# Refining a nanobody against a DUF4145 domain-containing protein

The target was a DUF4145 domain-containing protein from Candidatus Berkelbacteria, and the binder was a nanobody. All structures and binding outcomes described here were computed, and none was checked by experiment.

Target sequence: MGFWGWLFGVSGHKKIDIDWLEIESRQRQIEALPKQGQLGYKQAIVEYDKLIDGLMKELITGTTFAERLKGLRAKFPKGLYSSLWKAHIKRNELVHDSGSYVADWELMDFMRSYRDSVSFLRSLSIR

Starting nanobody: QVQLVESGGGLVQAGGSLRLSCAASRRSFFLLTMAWFRQAPGKEREFVAKIGGSGDVTTYGDSVKGRFTISRDNAEYLVYLQMDSLKPEDTAVYYCAARETFSARLTAEEYKYWGQGTQVTVSS

Computed backbone of the complex, before any changes:
């Protein structure tokens, strides 16, 4: 609360404005991709990574996914932070070698990590 | 690295209709929030409408709600603005815009990619 808040009796801290209807729409699109098989799963991971990065851009400054995620480390649950990092590293590998095989259970785990991260980031933006 | 090209502008009489189109250059079109803005001479750029990636989440500016409809064709990488019941005050250059971010703010600063604009003139 700064001088302006004192002078006018108004809180100076704004809520973060994220269009959660659009996020939910994007999640539905991404979650439908695995129905197309292994390639659909890989595309879903790439698109989820972009979704998370777009959310982080609304919450913290930084020029890369890694910088933004490191900046949020103190707020993330420890296990989820590690899981999101692993998913992001795998996404980078998939972008460089799109033909590599990844086990279905591993792809499912990465999808869960992204899904949980969206939920967590939502909890931060409401505060 | 998204290129946007508007078309469909022109001169129309008050009460008439016009449909604007915006063609996008990239396969990742469905990930983009697409919007229309307009700018009349001597005025700031005004939000008109936006549409989320799936096409099922839309928002309209108060001055156009009920008269304008935004839609998208993800297979053809097109966004449309159907403008019905046009008024002289709708006269402006109309811009297609896109962003990868998720701000709820309706301001031009939230949009990264812009078209060159198409003129719409509504005569009385």
């Amino acid at each position: 609360m700064g001088f302006w808040g004192w002078l006018f009796g108004v809180s100076g801290h704004k809520k973060i404005d994220i269009d959660w209807l659009e996020i939910e729409s994007r999640q539905r699109q991404i979650e439908a991709l695995p129905k197309q098989g292994q390639l659909g799963y890989k595309q879903a991971i790439v698109e989820y990574d972009k979704l998370i990065d777009g959310l982080m851009k609304e919450l913290i400054t930084g020029t890369t996914f890694a910088e933004r995620l490191k900046g949020l480390r103190a707020k993330f649950p420890k296990g989820l932070y590690s899981s999101l990092w692993k998913a992001h590293i795998k996404r980078n590998e998939l972008v460089h070698d799109s033909g590599s095989y990844v086990a279905d259970w591993e792809l499912m785990d990465f999808m869960r990590s992204y899904r949980d991260s969206v939920s967590f980031l939502r909890s931060l933006s409401i505060r | 690295q998204v290129q946007l090209v508007e078309s469909g502008g022109g001169l129309v009489q008050a009460g008439g209709s016009l449909r604007l189109s915006c063609a996008a250059s990239r396969r990742s079109f469905f990930l983009l929030t697409m919007a229309w803005f307009r700018q009349a001479p001597g005025k700031e750029r005004e939000f008109v409408a936006k549409i989320g990636g799936s096409g099922d989440v839309t928002t309209y500016g108060d001055s156009v709600k009920g008269r304008f409809t935004i839609s998208r064709d993800n297979a053809e990488y097109l966004v449309y603005l159907q403008m019905d019941s046009l008024k002289p005050e709708d006269t402006a250059v109309y811009y297609c815009a896109a962003r990868e971010t998720f701000s709820a703010r309706l301001t031009a600063e939230e949009y990264k990619y812009w078209g060159q604009g198409t003129q719409v003139t509504v005569s009385s």

Residues are numbered sequentially along each chain, with no antibody numbering scheme.

The starting design met the target with all three binding loops. In CDR1, Leu31 and Thr33 hydrogen-bonded to target Arg26. In CDR2, Lys50 formed a salt bridge with target Asp19, while Gly53, Ser54, Asp56 and Val57 lay along a target helix from Leu21 to Gln29. In CDR3, Phe102 rested against helical residues including target Ile23 and Leu51, and the backbones of Phe102 and Ala104 paired with those of target loop residues Asp19 and Asp17.

## Round 1: Positions 54 and 101

Mutating serine 54 to glutamine in CDR2 and threonine 101 to methionine in CDR3 was predicted to be deleterious. Ser54 had hydrogen-bonded to target Ser25 and leaned on Gln29, while Thr101 only grazed target Lys57 and Glu58. The longer side chains may have fitted poorly, but the variant could not be placed reliably, and both mutations were dropped.

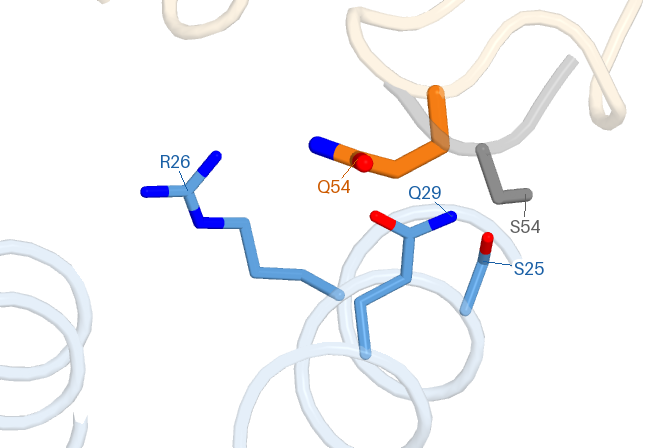
Serine 54 to glutamine near target Ser25, Arg26 and Gln29, with the old side chain gray, the new one orange and target residues blue. Throughout, dashed lines are the polar contacts of just the one model drawn; the description keeps to bonds found in a majority of the models.

## Round 2: Positions 56, 100 and 102

A variant combining aspartate 56 to phenylalanine, glutamate 100 to isoleucine and phenylalanine 102 to methionine was predicted to bind worse. It gave up the carboxylate that bonded to target Ser25 and Arg28, along with the aromatic ring in CDR3. Glu100 had scarcely reached target Lys57. With no dependable model of the complex, the cost could not be assigned to any one mutation.

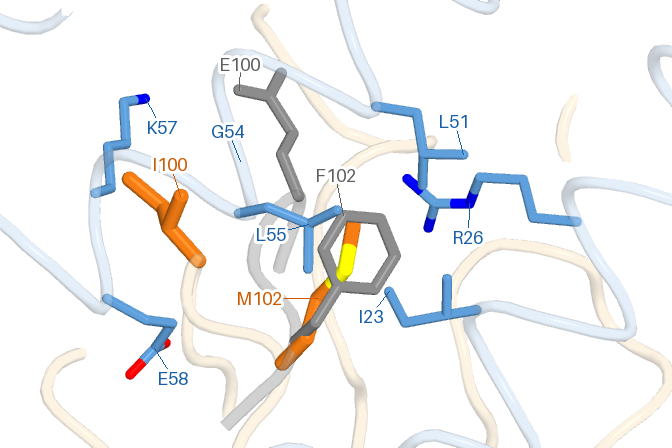
Phenylalanine 102 to methionine and glutamate 100 to isoleucine, with target Ile23, Arg26, Leu51, Lys57 and Glu58.

## Round 3: Position 31

Changing leucine 31 to aspartate in CDR1 gave a large predicted gain. The hydrophobic leucine had lain against the charged target Glu47. Aspartate kept the backbone hydrogen bond to target Arg26 and added salt bridges to target Arg26 and Lys50, suggesting that a negative charge suited this basic patch. Elsewhere, binder Ser54 gained a backbone hydrogen bond to target Gln29. This became the best design so far.

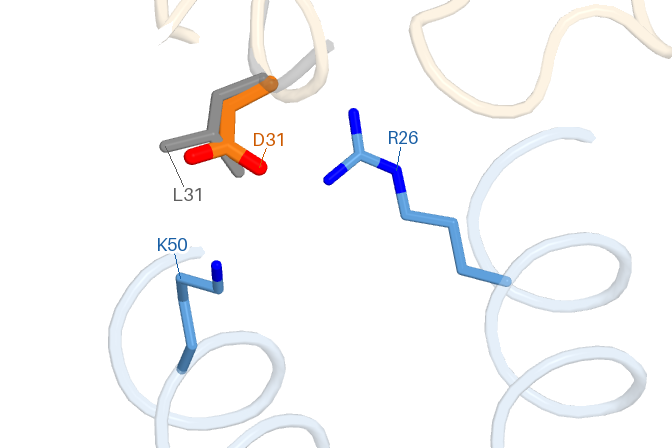
Leucine 31 to aspartate beside target Arg26 and Lys50, with the old binder overlaid on the new pose.

## Round 4: Position 54

The single mutation of serine 54 to threonine was expected to reduce affinity sharply. Ser54 had been hydrogen-bonding to target Glu22, Ser25 and Gln29. Threonine keeps the hydroxyl but adds a methyl group, which may have disturbed that network in this particular design. No trustworthy pose was available to check the idea, and serine stayed.

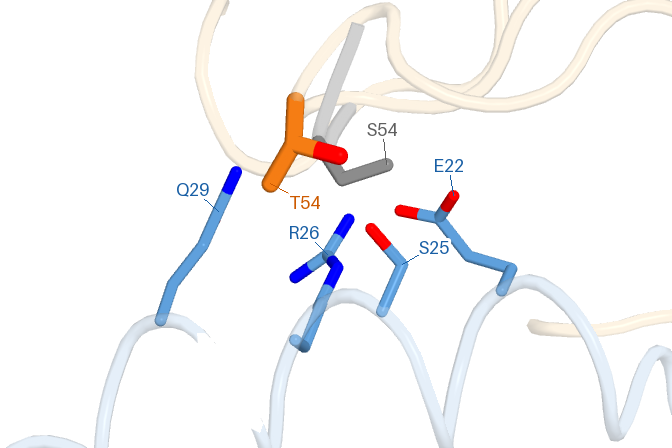
Serine 54 to threonine, overlaid on the earlier pose, with target Glu22, Ser25, Arg26 and Gln29.

## Round 5: Positions 30, 57 and 102

Together, phenylalanine 30 to aspartate, valine 57 to tryptophan and phenylalanine 102 to lysine produced a large predicted loss. Phe30 had only brushed target Arg26, and Val57 had sat against target Leu21 and Glu22. Putting a charge where Phe102 met target Ile23 and Leu51 was a plausible cause, though tryptophan's bulk could also have mattered. The variant's placement was uncertain, and it was discarded.

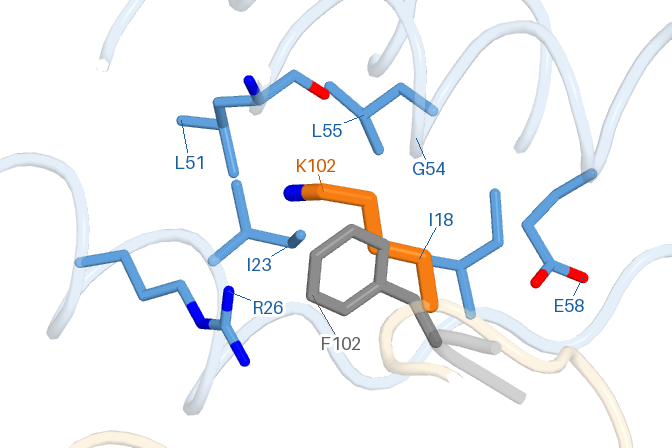
Phenylalanine 102 to lysine, overlaid on the earlier pose, with target Ile18, Ile23, Arg26, Leu51 and Leu55.

## Round 6: Positions 50 and 103

With lysine 50 to asparagine and serine 103 to glutamate, the nanobody was predicted to bind far worse. The first mutation removed the charge that paired with target Asp19. The second put an acid where serine had lightly touched target Asp17, Asp19 and Glu58. Lost attraction and added repulsion were both reasonable explanations, although no convincing pose emerged.

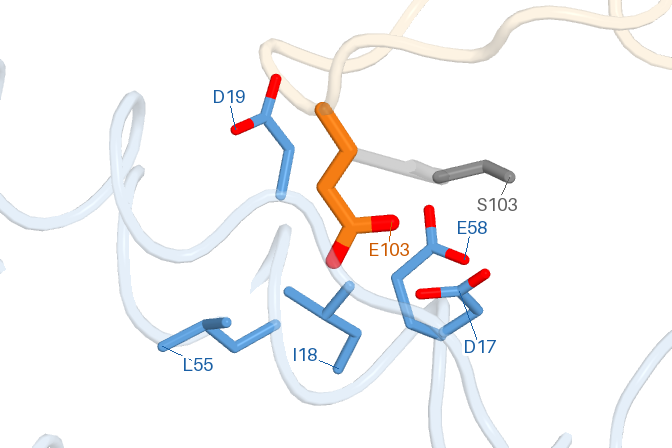
Serine 103 to glutamate, overlaid on the earlier pose, with target Asp17, Ile18, Asp19, Leu55 and Glu58.

## Round 7: Position 104

Mutating alanine 104 to lysine in CDR3 was predicted to be neutral. Lysine kept alanine's backbone hydrogen bond to target Asp17 and its packing along Asp17, Ile18 and Asp19, but formed no salt bridge with either acid. Binder Asp31 also lost its backbone bond to target Arg26. The round 3 variant remained the best design so far.

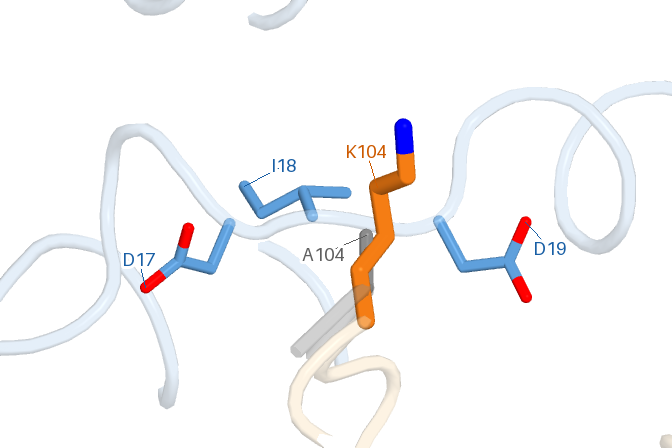
Alanine 104 to lysine beside target Asp17, Ile18 and Asp19.

## Round 8: Position 30

Changing phenylalanine 30 to histidine in CDR1 was predicted to be strongly deleterious. Phe30 had made only a glancing contact with target Arg26, and the variant had no well-defined pose, so the contacts did not explain the result. Phenylalanine was retained.

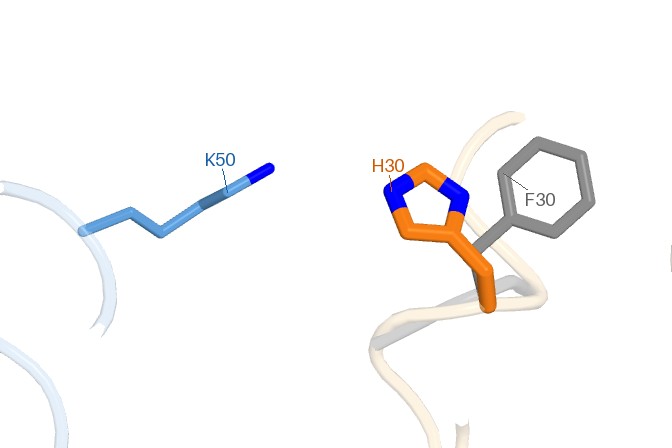
Phenylalanine 30 to histidine, overlaid on the earlier pose, with target Lys50.

## Round 9: Positions 103 and 104

Pairing serine 103 to threonine with alanine 104 to lysine left predicted binding about the same. Like serine, Thr103 only skimmed target Asp17, Asp19 and Glu58, and Lys104 reproduced alanine's contacts with the target loop. Neither mutation was carried forward from this round.

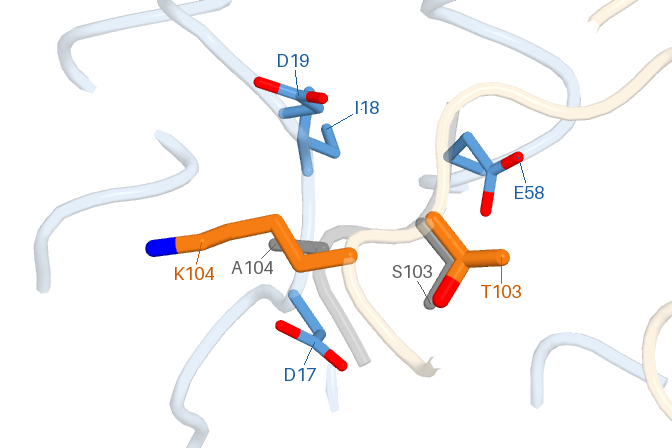
Alanine 104 to lysine and serine 103 to threonine, with target Asp17, Ile18, Asp19 and Glu58.

## Round 10: Positions 101, 102 and 103

Three adjacent CDR3 mutations, threonine 101 to serine, phenylalanine 102 to leucine and serine 103 to threonine, were expected to enhance affinity. Leu102 preserved the backbone bonds to target Asp19 and Glu58 and the packing against target Ile23 and Gly54, while trading Glu22, Arg26 and Leu51 for Leu55.

Its previously marginal neighbours now formed hydrogen bonds, Ser101 to target Glu58 and Thr103 to the backbone of target Asp17, although Ala104 stopped packing against target Ile18. Thr103 had made no such bond in round 9, so the changes beside it may have let the loop settle differently. All three joined Asp31 in the best design so far.

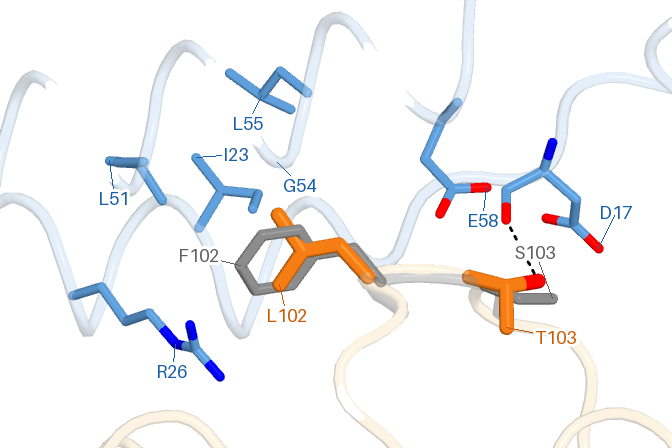
Phenylalanine 102 to leucine and serine 103 to threonine, with target Asp17, Ile23, Gly54, Leu55 and Glu58.

## Round 11: Positions 31, 102 and 103

Combining aspartate 31 to isoleucine, leucine 102 to phenylalanine and threonine 103 to arginine brought a large predicted loss. Ile31 rested on target Glu47, as leucine once had, and forfeited the salt bridge to target Lys50. Phe102 regained target Arg26 and Leu51 but lost Leu55 and the backbone bond to Glu58. Arg103 exchanged the bond to target Asp17 for a salt bridge with Glu58.

The pose also shifted: binder Gly53 and Ser54 lost their bonds to target Glu22, which Thr33 picked up, and Phe30 met target Gln29. The new contacts apparently did not make up for the old, and the variant was set aside.

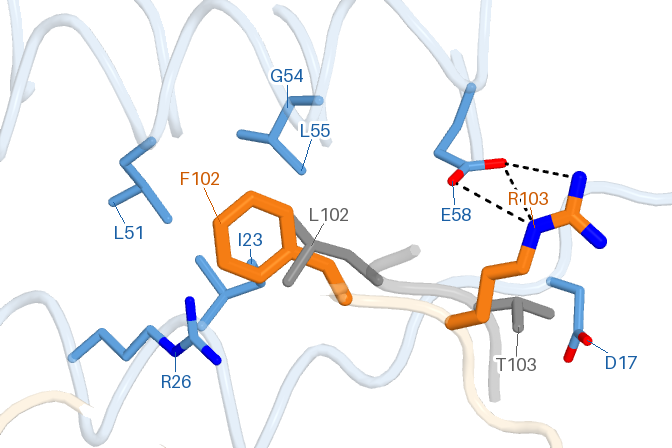
Leucine 102 to phenylalanine and threonine 103 to arginine, with target Asp17, Ile23, Arg26, Leu51 and Glu58.

## Round 12: Positions 30 and 54

With phenylalanine 30 to histidine and serine 54 to threonine, the design was predicted to bind better. Phe30 had lacked any steady contact, whereas His30 hydrogen-bonded to target Glu47. Thr54 kept the bond to target Ser25 and gave up those to Glu22 and Gln29, but packed more broadly across Ser25, Arg26 and Gln29. Binder Val57 no longer leaned on target Glu22.

Each mutation alone had been a large predicted loss, in rounds 4 and 8. Their pairing, the revised CDR3 or both may have made the difference. Both were kept in the best design so far.

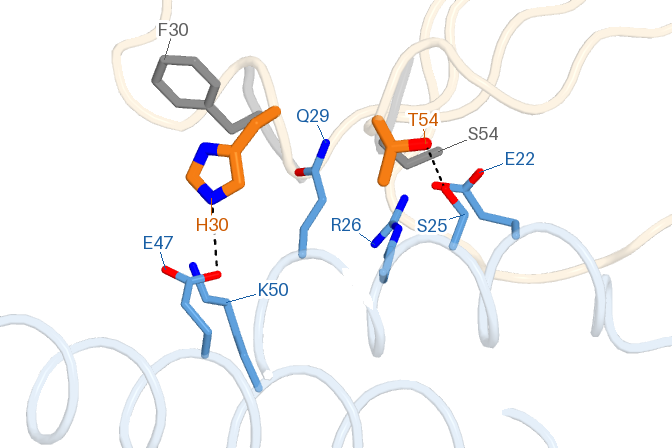
Serine 54 to threonine and phenylalanine 30 to histidine, with target Glu22, Ser25, Arg26, Gln29, Glu47 and Lys50.

## Round 13: Positions 52, 53 and 104

Mutating glycine 52 to valine, glycine 53 to leucine and alanine 104 to glycine was expected to reduce affinity greatly. Both CDR2 glycines had lain by target Glu22, Gly53 bonding through its backbone, so there may have been little room for side chains. Glycine at 104 could also have loosened the segment paired with target Asp17. No reliable pose distinguished these possibilities.

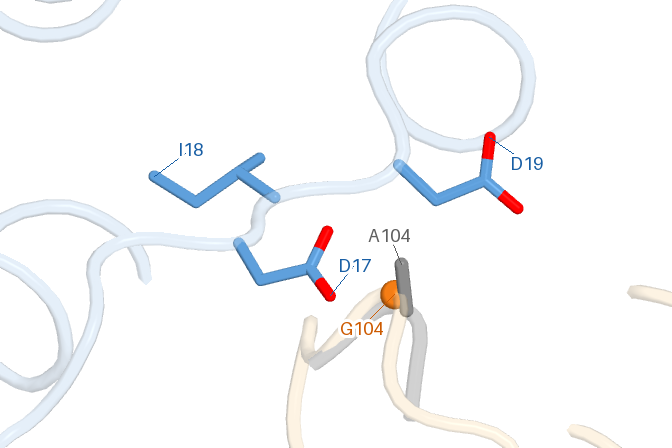
Alanine 104 to glycine beside target Asp17, Ile18 and Asp19.

## Round 14: Positions 104, 109 and 110

The CDR3 mutations alanine 104 to lysine, glutamate 109 to aspartate and glutamate 110 to alanine were together predicted to be neutral. Lys104 held the backbone bond to target Asp17 and restored packing against Ile18. Positions 109 and 110 made no lasting target contact before or after. The best design so far was unchanged.

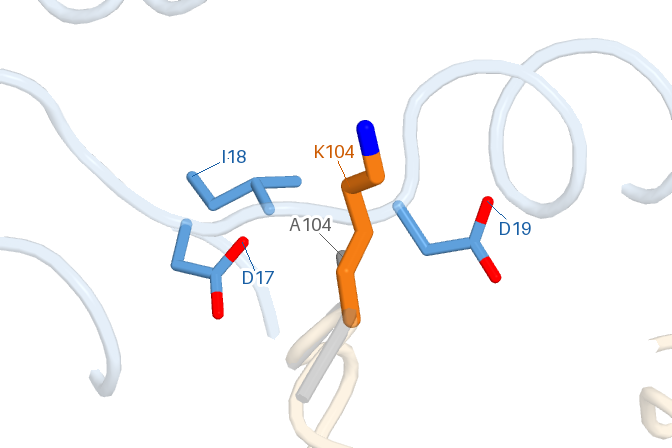
Alanine 104 to lysine with target Asp17, Ile18 and Asp19.

## Round 15: Positions 31, 32 and 57

A variant carrying aspartate 31 to glutamine, leucine 32 to glutamine and valine 57 to leucine was predicted to bind far worse. Leu32 had hardly touched target Arg26, and Val57 had rested on target Leu21. Asp31 had sat near the like-charged target Glu47 but paired with target Lys50, a salt bridge that neutral glutamine cannot make. That loss may have contributed, but the variant's pose was unresolved.

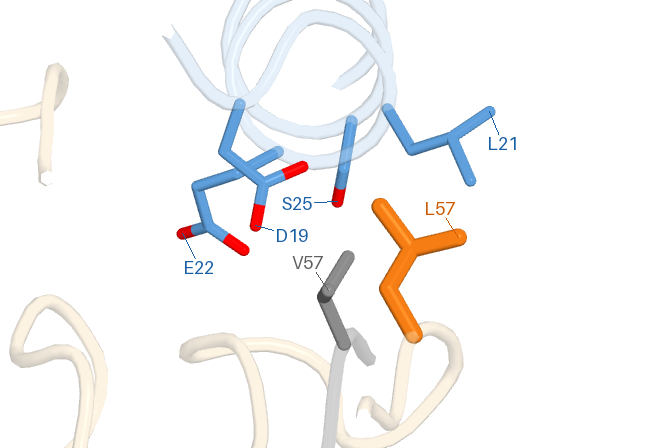
Valine 57 to leucine near target Asp19, Leu21, Glu22 and Ser25.

## The final design and what the target favored

The best design overall came from round 12. It carried His30, Asp31, Thr54, Ser101, Leu102 and Thr103, and was predicted to bind far better than the start, with a confidently modelled interface.

Final nanobody: QVQLVESGGGLVQAGGSLRLSCAASRRSFHDLTMAWFRQAPGKEREFVAKIGGTGDVTTYGDSVKGRFTISRDNAEYLVYLQMDSLKPEDTAVYYCAARESLTARLTAEEYKYWGQGTQVTVSS

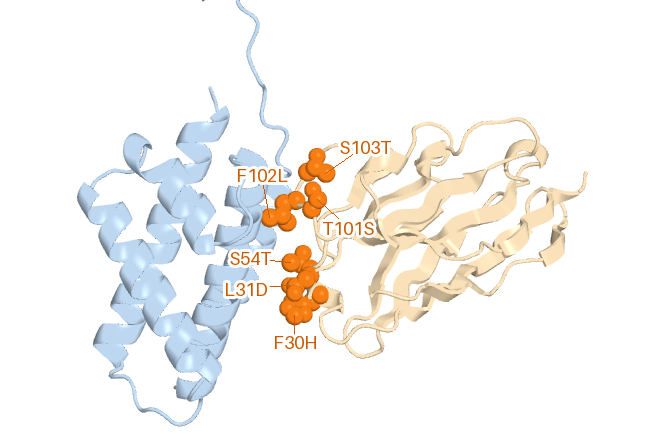
The final complex, with the target pale blue, the binder pale orange and side chains that differ from the start as orange spheres.

In CDR1, the predictions favored aspartate at 31 facing target Arg26 and Lys50, the only gain traced to a single mutation. In CDR2, they favored a small hydroxyl side chain at 54 against target Ser25, alongside the original Lys50, Gly52, Gly53, Asp56 and Val57. His30 and Thr54 were favored only together and with the revised CDR3.

In CDR3, the preferred arrangement was a hydrophobic residue at 102 against target Ile23 and Gly54, best as leucine flanked by small hydrogen-bonding side chains. The backbones of 102 and 104 anchored the loop to target Asp19 and Asp17, and 104 accepted either alanine or lysine.

The warnings came mostly from combined mutations and were therefore less certain. The predictions disfavored variants that removed the charge at binder positions 31, 50 or 56, added large side chains to CDR2, or placed a charge at 102 or 103.